Student: The target is a hemoglobin from Chryseolinea: MKVNVFSRIPMENKHAYEILAEVVPHMKERPGMYFHPVNFNNLRLYMEGFITGLAWGPGEEGNREISRWLGKKVQRGSNVIWTAHVLALANDDEQKAWDLLFHYLEEFLKEKGNPPSKE

The starting binder is a nanobody: QVQLQESGGGLVQPGGSLRLSCTASESISSFNRMGWYRQISGKERELVARIGIGISGTDYSDSVKGRFTITRDNTKNTVYLQMNSLKRGDTAVYYCNAERLVNGIFQDIWGQGTQVTVSS

A model of the two together, with the target as the first chain:
């Protein structure tokens, strides 16, 4: 990146997905820096709110996109937000739901950063 | 193929102690959790204790809280169940379990089981 002597040019806008991809690994490794006490319910509420608060483009919202994606991924439609769907997939085992939440979120972000070829 | 090798079961009097060991044939860092389940004769297998290998903590059934302690030694690929203040109701086959998430599916690996008998 070239810096001009007139460095008042706005910082590059980061796409919401890029910000999320940067934060998720840190949250996974050090959840107590993000929410307390550390449990699944606080993880899901914090993650939902963090995603909601990112700057999405018109007609885009991350929690809805992840929810739609998850329904297709597991071949089961759901009327609930993706984090609640994850808990149901874990049969309400919150330790398993913790693992599944990060698994699906990381897979979703990987697919967004490197979309598979159509056809 | 991952194998779990259990040891430490046996016969003990009420109030006594036993320590179960479970050694994995590969690094336990590849698992999400390891733990112990038991099957009391005529009943379904039930959780006794489990320990997260990463960030997850420990989880105990209510019937063993304060009496049993699960620990791990990553350098030996082993988890331990220290069982104190044993009661006749603890008589069961104890199974080691390792769990890992692969492609969105939890896979369970089970040991062969070790008998614990609490009898005077």
């Amino acid at each position: 990146m070239k810096v001009n002597v007139f460095s008042r040019i706005p910082m590059e806008n980061k796409h919401a997905y890029e910000i999320l991809a940067e934060v998720v690994p840190h949250m996974k490794e050090r959840p107590g820096m993000y929410f307390h006490p550390v449990n699944f319910n606080n993880l899901r509420l914090y993650m939902e709110g963090f995603i909601t608060g990112l700057a999405w483009g018109p007609g885009e919202e991350g929690n809805r996109e992840i929810s739609r994606w998850l329904g297709k991924k597991v071949q089961r439609g759901s009327n609930v937000i993706w984090t609640a769907h994850v808990l149901a997939l874990a049969n309400d085992d919150e330790q398993k739901a913790w693992d599944l939440l990060f698994h699906y979120l990381e897979e979703f972000l990987k697919e967004k950063g490197n979309p598979p070829s159509k056809e | 193929q991952v194998q779990l090798q259990e040891s430490g079961g046996g016969l003990v009097q009420p109030g006594g102690s036993l320590r179960l060991s479970c050694t994995a044939s590969e690094s336990i860092s590849s698992f999400n959790r390891m733990g112990w389940y038991r099957q009391i004769s005529g009943k379904e297998r039930e959780l006794v204790a489990r320990i997260g290998i990463g960030i997850s903590g420990t989880d105990y059934s209510d019937s063993v809280k304060g009496r049993f302690t699960i620990t791990r030694d990553n350098t030996k690929n082993t988890v331990y169940l220290q069982m104190n203040s044993l009661k006749r109701g603890d008589t069961a086959v104890y199974y080691c379990n390792a769990e890992r998430l692969v492609n969105g599916i939890f896979q369970d690996i089970w040991g062969q089981g070790t008998q614990v008998t609490v009898s005077s």

Where do they meet?

Tutor: Every structure and binding effect here is computed rather than measured. Numbering is sequential along each chain, without an antibody scheme. The site is mostly helical, from target D93 to H103. Binder R33, R50 and E99 form salt bridges with target D99, D93 and K96 respectively, while binder L101 and F106 cover target L100.

Student: Binder R33, in CDR1, also rests on target Q95, and N103, in CDR3, grazes target H103. Does R33Y/N103T strengthen binding?

Tutor: No, predicted binding gets far weaker, and no reliable pose emerges. Losing arginine's charge beside an acidic patch is a plausible cause, though the swaps aren't separated.

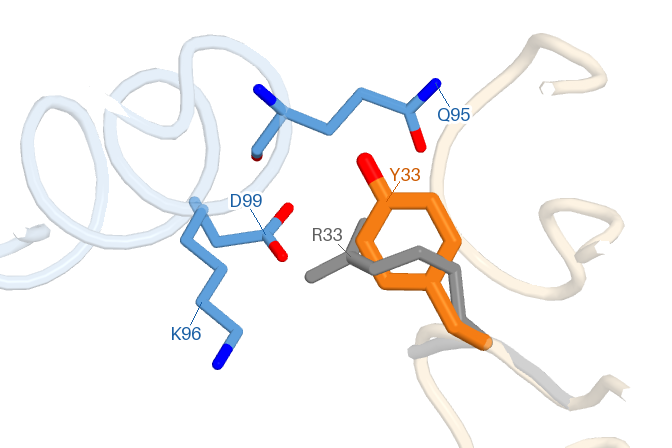
R33Y overlaid on the earlier pose, with the old side chain gray, the new one orange, and target Q95, K96 and D99 blue. Throughout, dashed lines are the polar contacts of just the one model drawn; a bond that most other predictions lack is treated as absent in the text.

Student: Binder G57, in CDR2, has no consistent target contact. Is binding better after G57R, or not?

Tutor: It's predicted to be far worse, with no settled placement on the target. The contacts don't explain why.

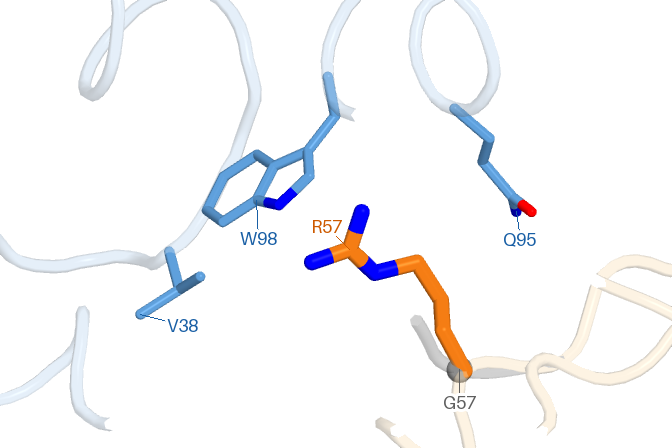
G57R overlaid on the earlier pose, near target V38, Q95 and W98.

Student: Binder I55, in CDR2, touches target P31, and F106, in CDR3, lies against target K96, D99 and L100. Would I55L/F106I be worth keeping?

Tutor: No, modelled binding declines sharply and the pose becomes uncertain. Both swaps stay hydrophobic, so shape may matter, perhaps that of the flat aromatic ring.

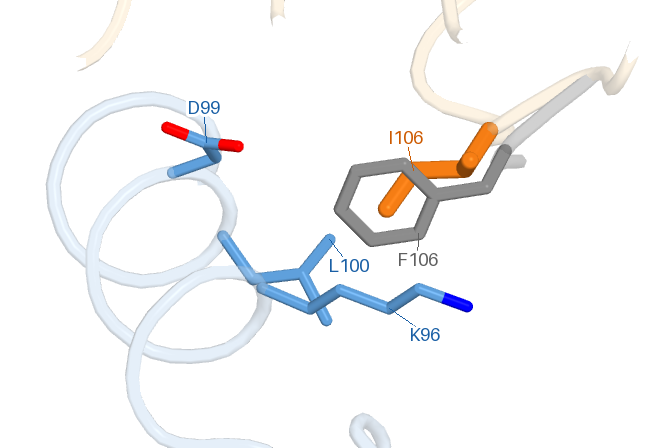
F106I overlaid on the earlier pose, near target K96, D99 and L100.

Student: Binder N32, in CDR1, hydrogen-bonds to target D99, while I55 meets target P31. Does N32R/I55D cost us anything?

Tutor: Yes, much of the predicted binding is lost, along with any dependable pose. Arginine may be too long for that hydrogen bond, or aspartate may suit a packing position poorly.

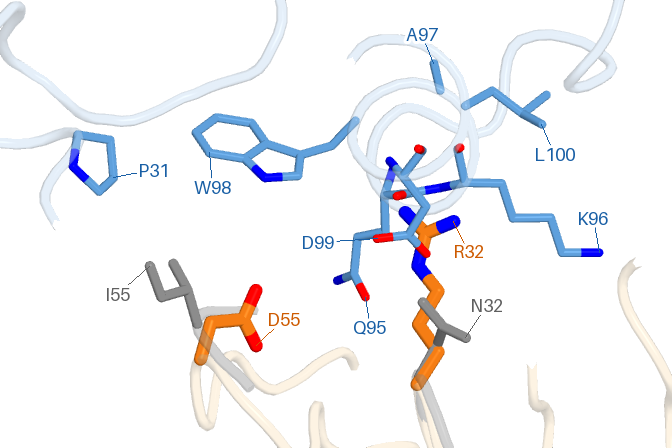
N32R/I55D overlaid on the earlier pose, near target P31 and Q95 through L100.

Student: In CDR3, G104's backbone hydrogen-bonds to target H103, and F106 covers target K96, D99 and L100. Is G104Y/F106G expected to keep, gain or lose binding?

Tutor: Likely to lose it, and the mutant can't be placed confidently. A ring at binder position 104 apparently doesn't replace the one removed from 106.

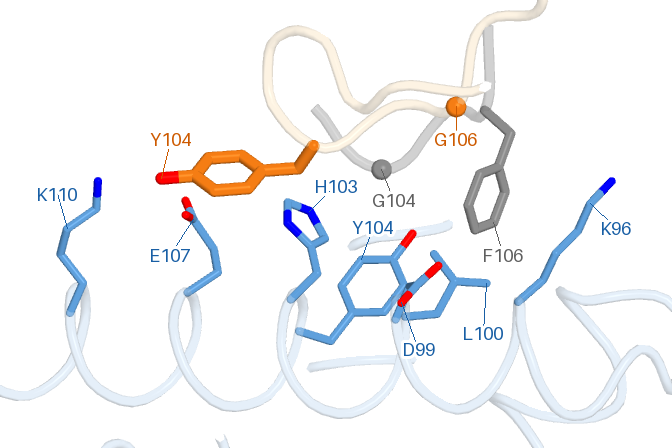
G104Y/F106G overlaid on the earlier pose, with target residues including K96, L100 and H103.

Student: Binder N103 brushes target H103, and G104 bonds to it. Does N103Y/G104R strengthen binding?

Tutor: No, computed binding gets weaker, in a different pose. Binder Y103 finds no steady partner. R104 makes a backbone-to-backbone hydrogen bond with target I81 and lies against I81 and A84, but nearby target R44 may repel it.

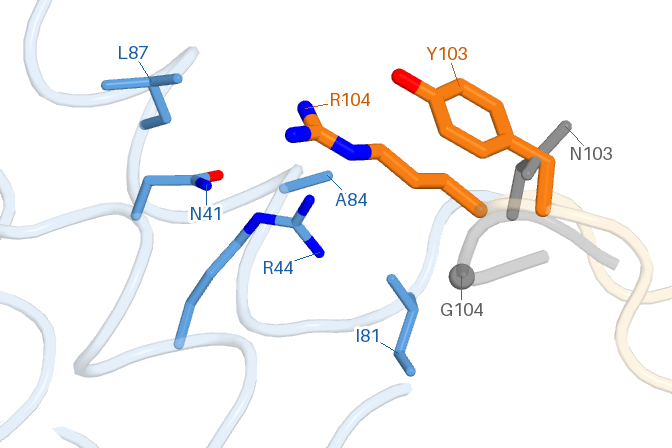
N103Y/G104R with the old binder overlaid on the new pose, near target R44, I81 and A84.

Student: Binder N103 only skims target H103, and D108, also in CDR3, has no stable contact. Is binding better after N103D/D108N?

Tutor: Better, yes, in the prediction, so this becomes the current lead. D103 still just skims target H103, and N108 has no steady partner. Relocating a negative charge might help, but the contacts don't explain the gain.

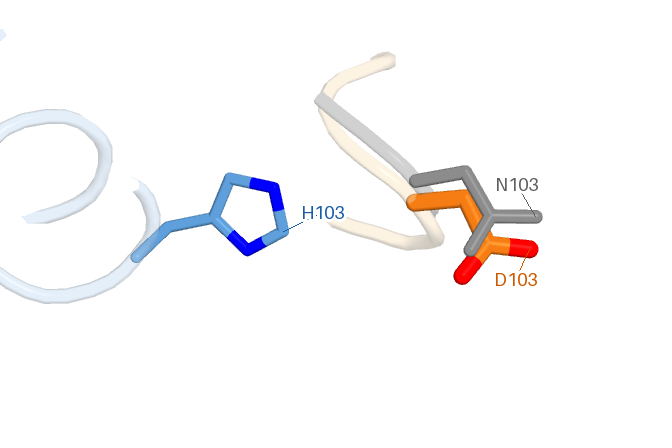
N103D beside target H103.

Student: In the current lead's CDR2, R50 pairs with target D93 and leans on Q95, which binder G57 grazes. Would R50Y/G57S be worth adopting?

Tutor: No, predicted binding declines steeply, leaving no trustworthy pose. Tyrosine cannot preserve the salt bridge, which may be the trouble, although serine could also disturb the loop.

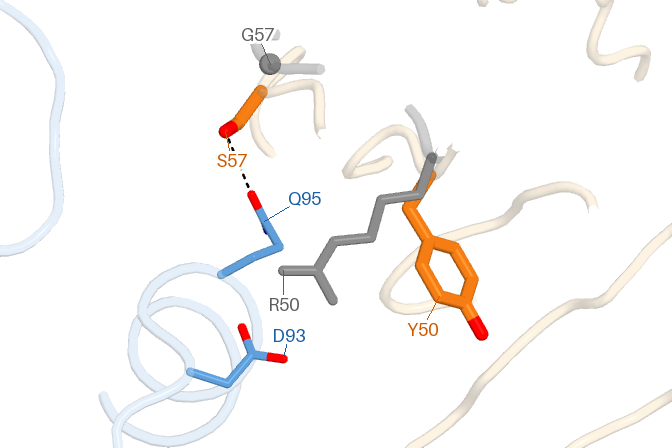
R50Y/G57S beside target D93 and Q95.

Student: Binder G54, in CDR2, makes no lasting contact. Does G54S cost us anything?

Tutor: No cost; modelled binding holds about level. Serine reaches target D99 only faintly, probably too little to matter. The current lead stays as it is.

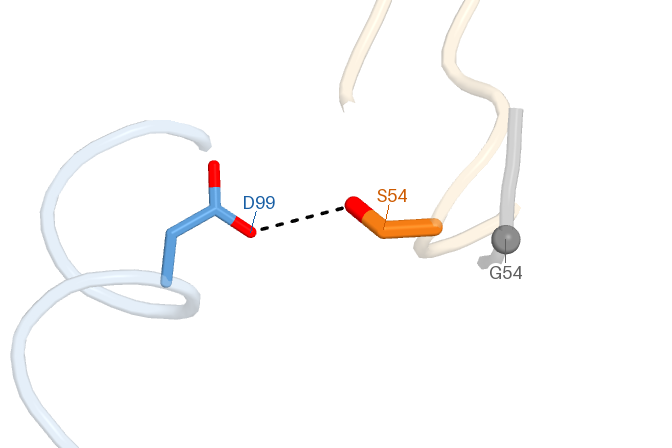
G54S beside target D99.

Student: Binder R33 hydrogen-bonds to target Q95, including its backbone, and pairs with D99, while binder G104 bonds to target H103. Should R33H/G104S keep, gain or lose binding?

Tutor: It's expected to lose a great deal, with no convincing pose. Histidine is shorter than arginine and mostly neutral, and serine restricts the backbone more than glycine. Either could be responsible.

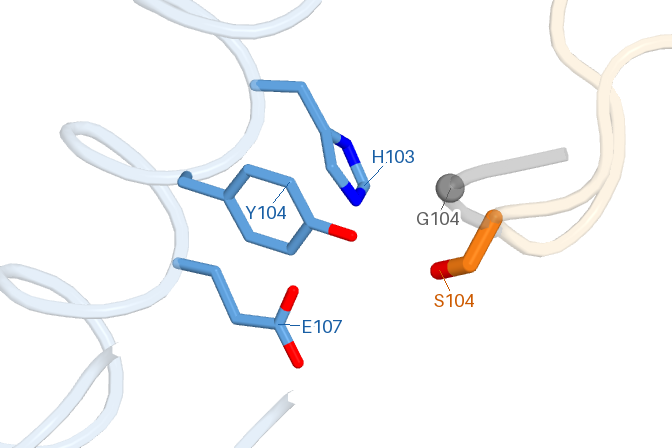
G104S overlaid on the earlier pose, near target H103, Y104 and E107.

Student: Binder R33 holds target Q95 and D99, and E99, in CDR3, pairs with target K96. Does R33K/E99N strengthen binding?

Tutor: No, predicted binding gets much weaker and the placement is unresolved. Lysine keeps the charge but lacks arginine's branched hydrogen-bonding tip, while asparagine cannot form a salt bridge. Both losses may contribute.

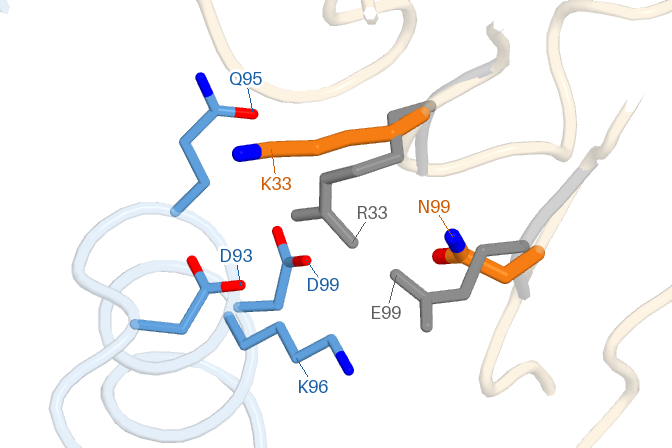
R33K/E99N overlaid on the earlier pose, near target D93, Q95, K96 and D99.

Student: Binder G54 has no steady partner, and G57 just reaches target Q95. Is binding better after G54S/G57R, or not?

Tutor: Better, yes, as modelled, and both swaps join the current lead. The pose shifts: S54 hydrogen-bonds to target D99, and R57 brushes target E94 and Q95. Binder N32 gains hydrogen bonds and packing with Q95, while R33 loses its hydrogen bonds there and its salt bridge to target D99.

Neither swap helped alone, so they may cooperate to settle the shifted pose. However, G57R alone was tried without N103D/D108N, so that background could matter too.

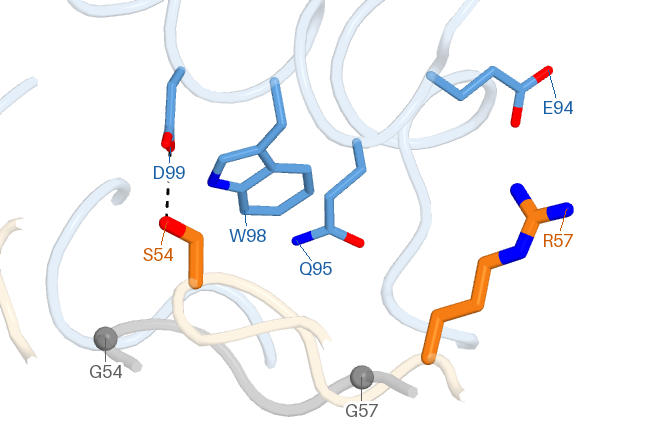
G54S/G57R beside target E94, Q95, W98 and D99.

Student: In CDR3, L101 nestles against target D99, L100 and H103, and G104 now lightly touches the latter two. Would L101I/G104S be worth keeping?

Tutor: No, computed binding declines heavily, and no clear pose remains. Isoleucine branches closer to the backbone and may fit this patch poorly, or the loop may need its glycine.

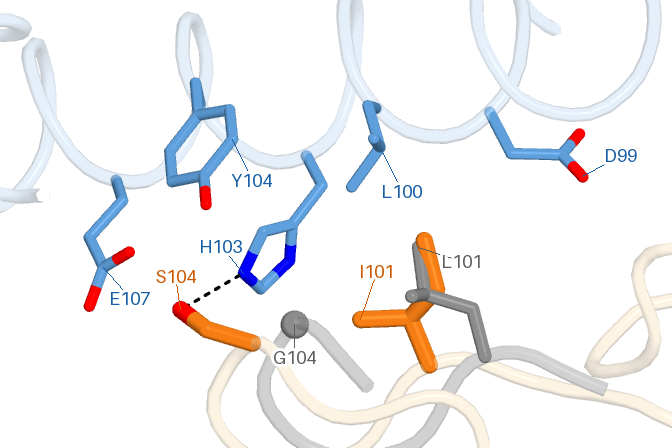
L101I/G104S with target residues including D99, L100 and H103.

Student: Binder S54 hydrogen-bonds to target D99. Does S54Y cost us anything?

Tutor: Yes, a lot of predicted binding is lost. Tyrosine lies against target W98 instead of bonding to D99. Binder I55 and F106 gain packing with target N39 and D99 respectively, while N32 loses its contact with target K96. Extra packing apparently can't make up for a small, well-placed hydroxyl.

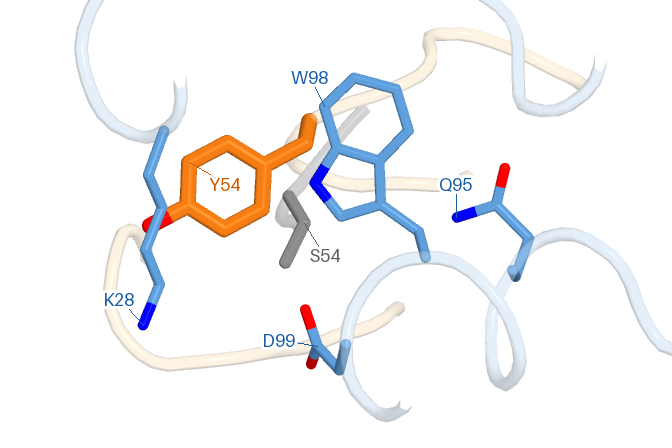
S54Y beside target K28, Q95, W98 and D99.

Student: Binder G52, in CDR2, grazes target Q95, and L101 sits against target D99, L100 and H103. Is G52S/L101Q expected to keep, gain or lose binding?

Tutor: It's predicted to lose badly, without a reliable pose. Glutamine puts a polar amide where leucine met target L100, which is a likely penalty, though serine could also crowd CDR2.

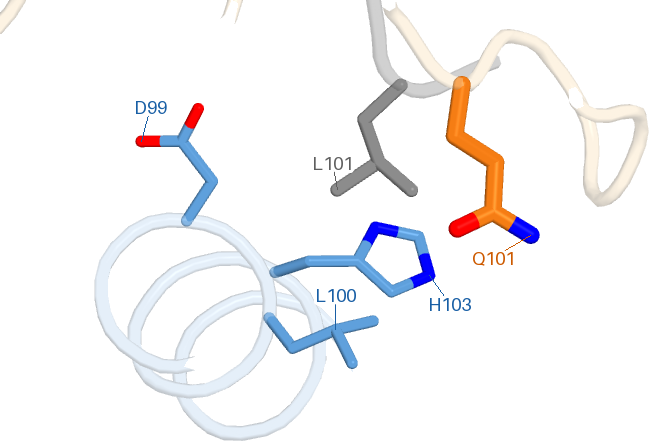
L101Q overlaid on the earlier pose, near target D99, L100 and H103.

Student: Binder F31, in CDR1, makes only glancing contact with target D99. Does F31L strengthen binding?

Tutor: Yes, it strengthens predicted binding and enters the current lead. Leucine has no consistent target contact, and binder N32 loses its own backbone's hydrogen bond to target Q95 and its packing against K96. The contacts don't account for this gain.

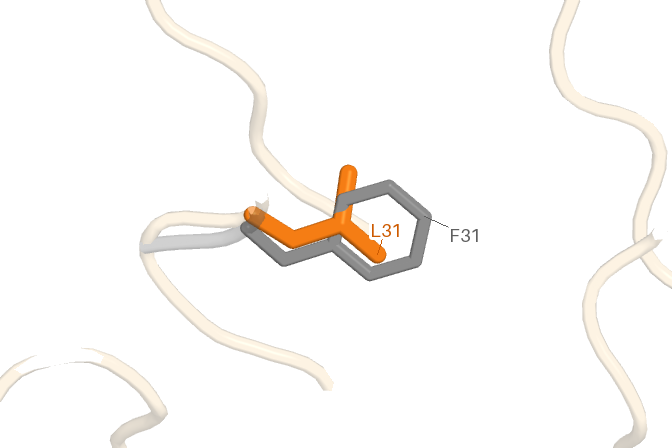
F31L, with no target residue close enough to be drawn.

Student: Which design is best overall?

Tutor: The one carrying F31L/G54S/G57R/N103D/D108N. It is predicted to bind far better than the start, with moderate confidence in its interface. Its sequence is: QVQLQESGGGLVQPGGSLRLSCTASESISSLNRMGWYRQISGKERELVARIGISISRTDYSDSVKGRFTITRDNTKNTVYLQMNSLKRGDTAVYYCNAERLVDGIFQNIWGQGTQVTVSS

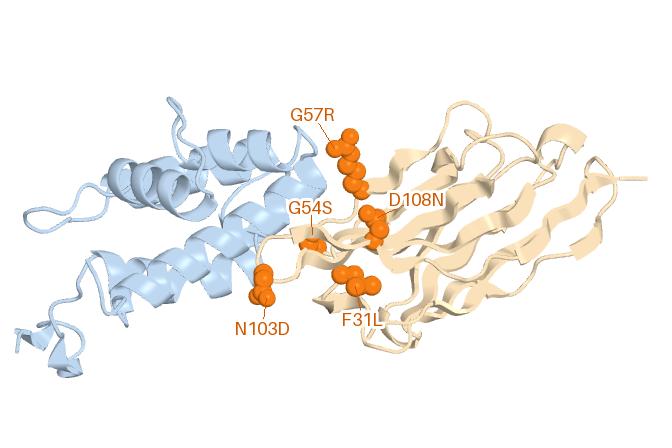
The final complex, with the target pale blue, the binder pale orange and the side chains changed from the start as orange spheres.

Student: So what does this target want from a binder?

Tutor: The predictions favor compact polar side chains facing target Q95 and D99, where binder N32 and S54 hydrogen-bond to both. They favor arginine at binder position 33, which ends up paired with target D93 and resting on Q95, despite the like charge of nearby K96.

They also favor closely fitted hydrophobic groups: binder I55 against target Q95 and W98, L101 against target D99, L100 and H103, and F106 against target K96 and L100. Backbone hydrogen bonds tie binder I55 to target Q95 and binder G104 to target H103.

The predictions argue against a bulky ring at binder position 54 and against replacing R33, I55, L101, G104 or F106, even with similar residues. Those five were changed only in double mutants, so the individual importance of each remains an inference.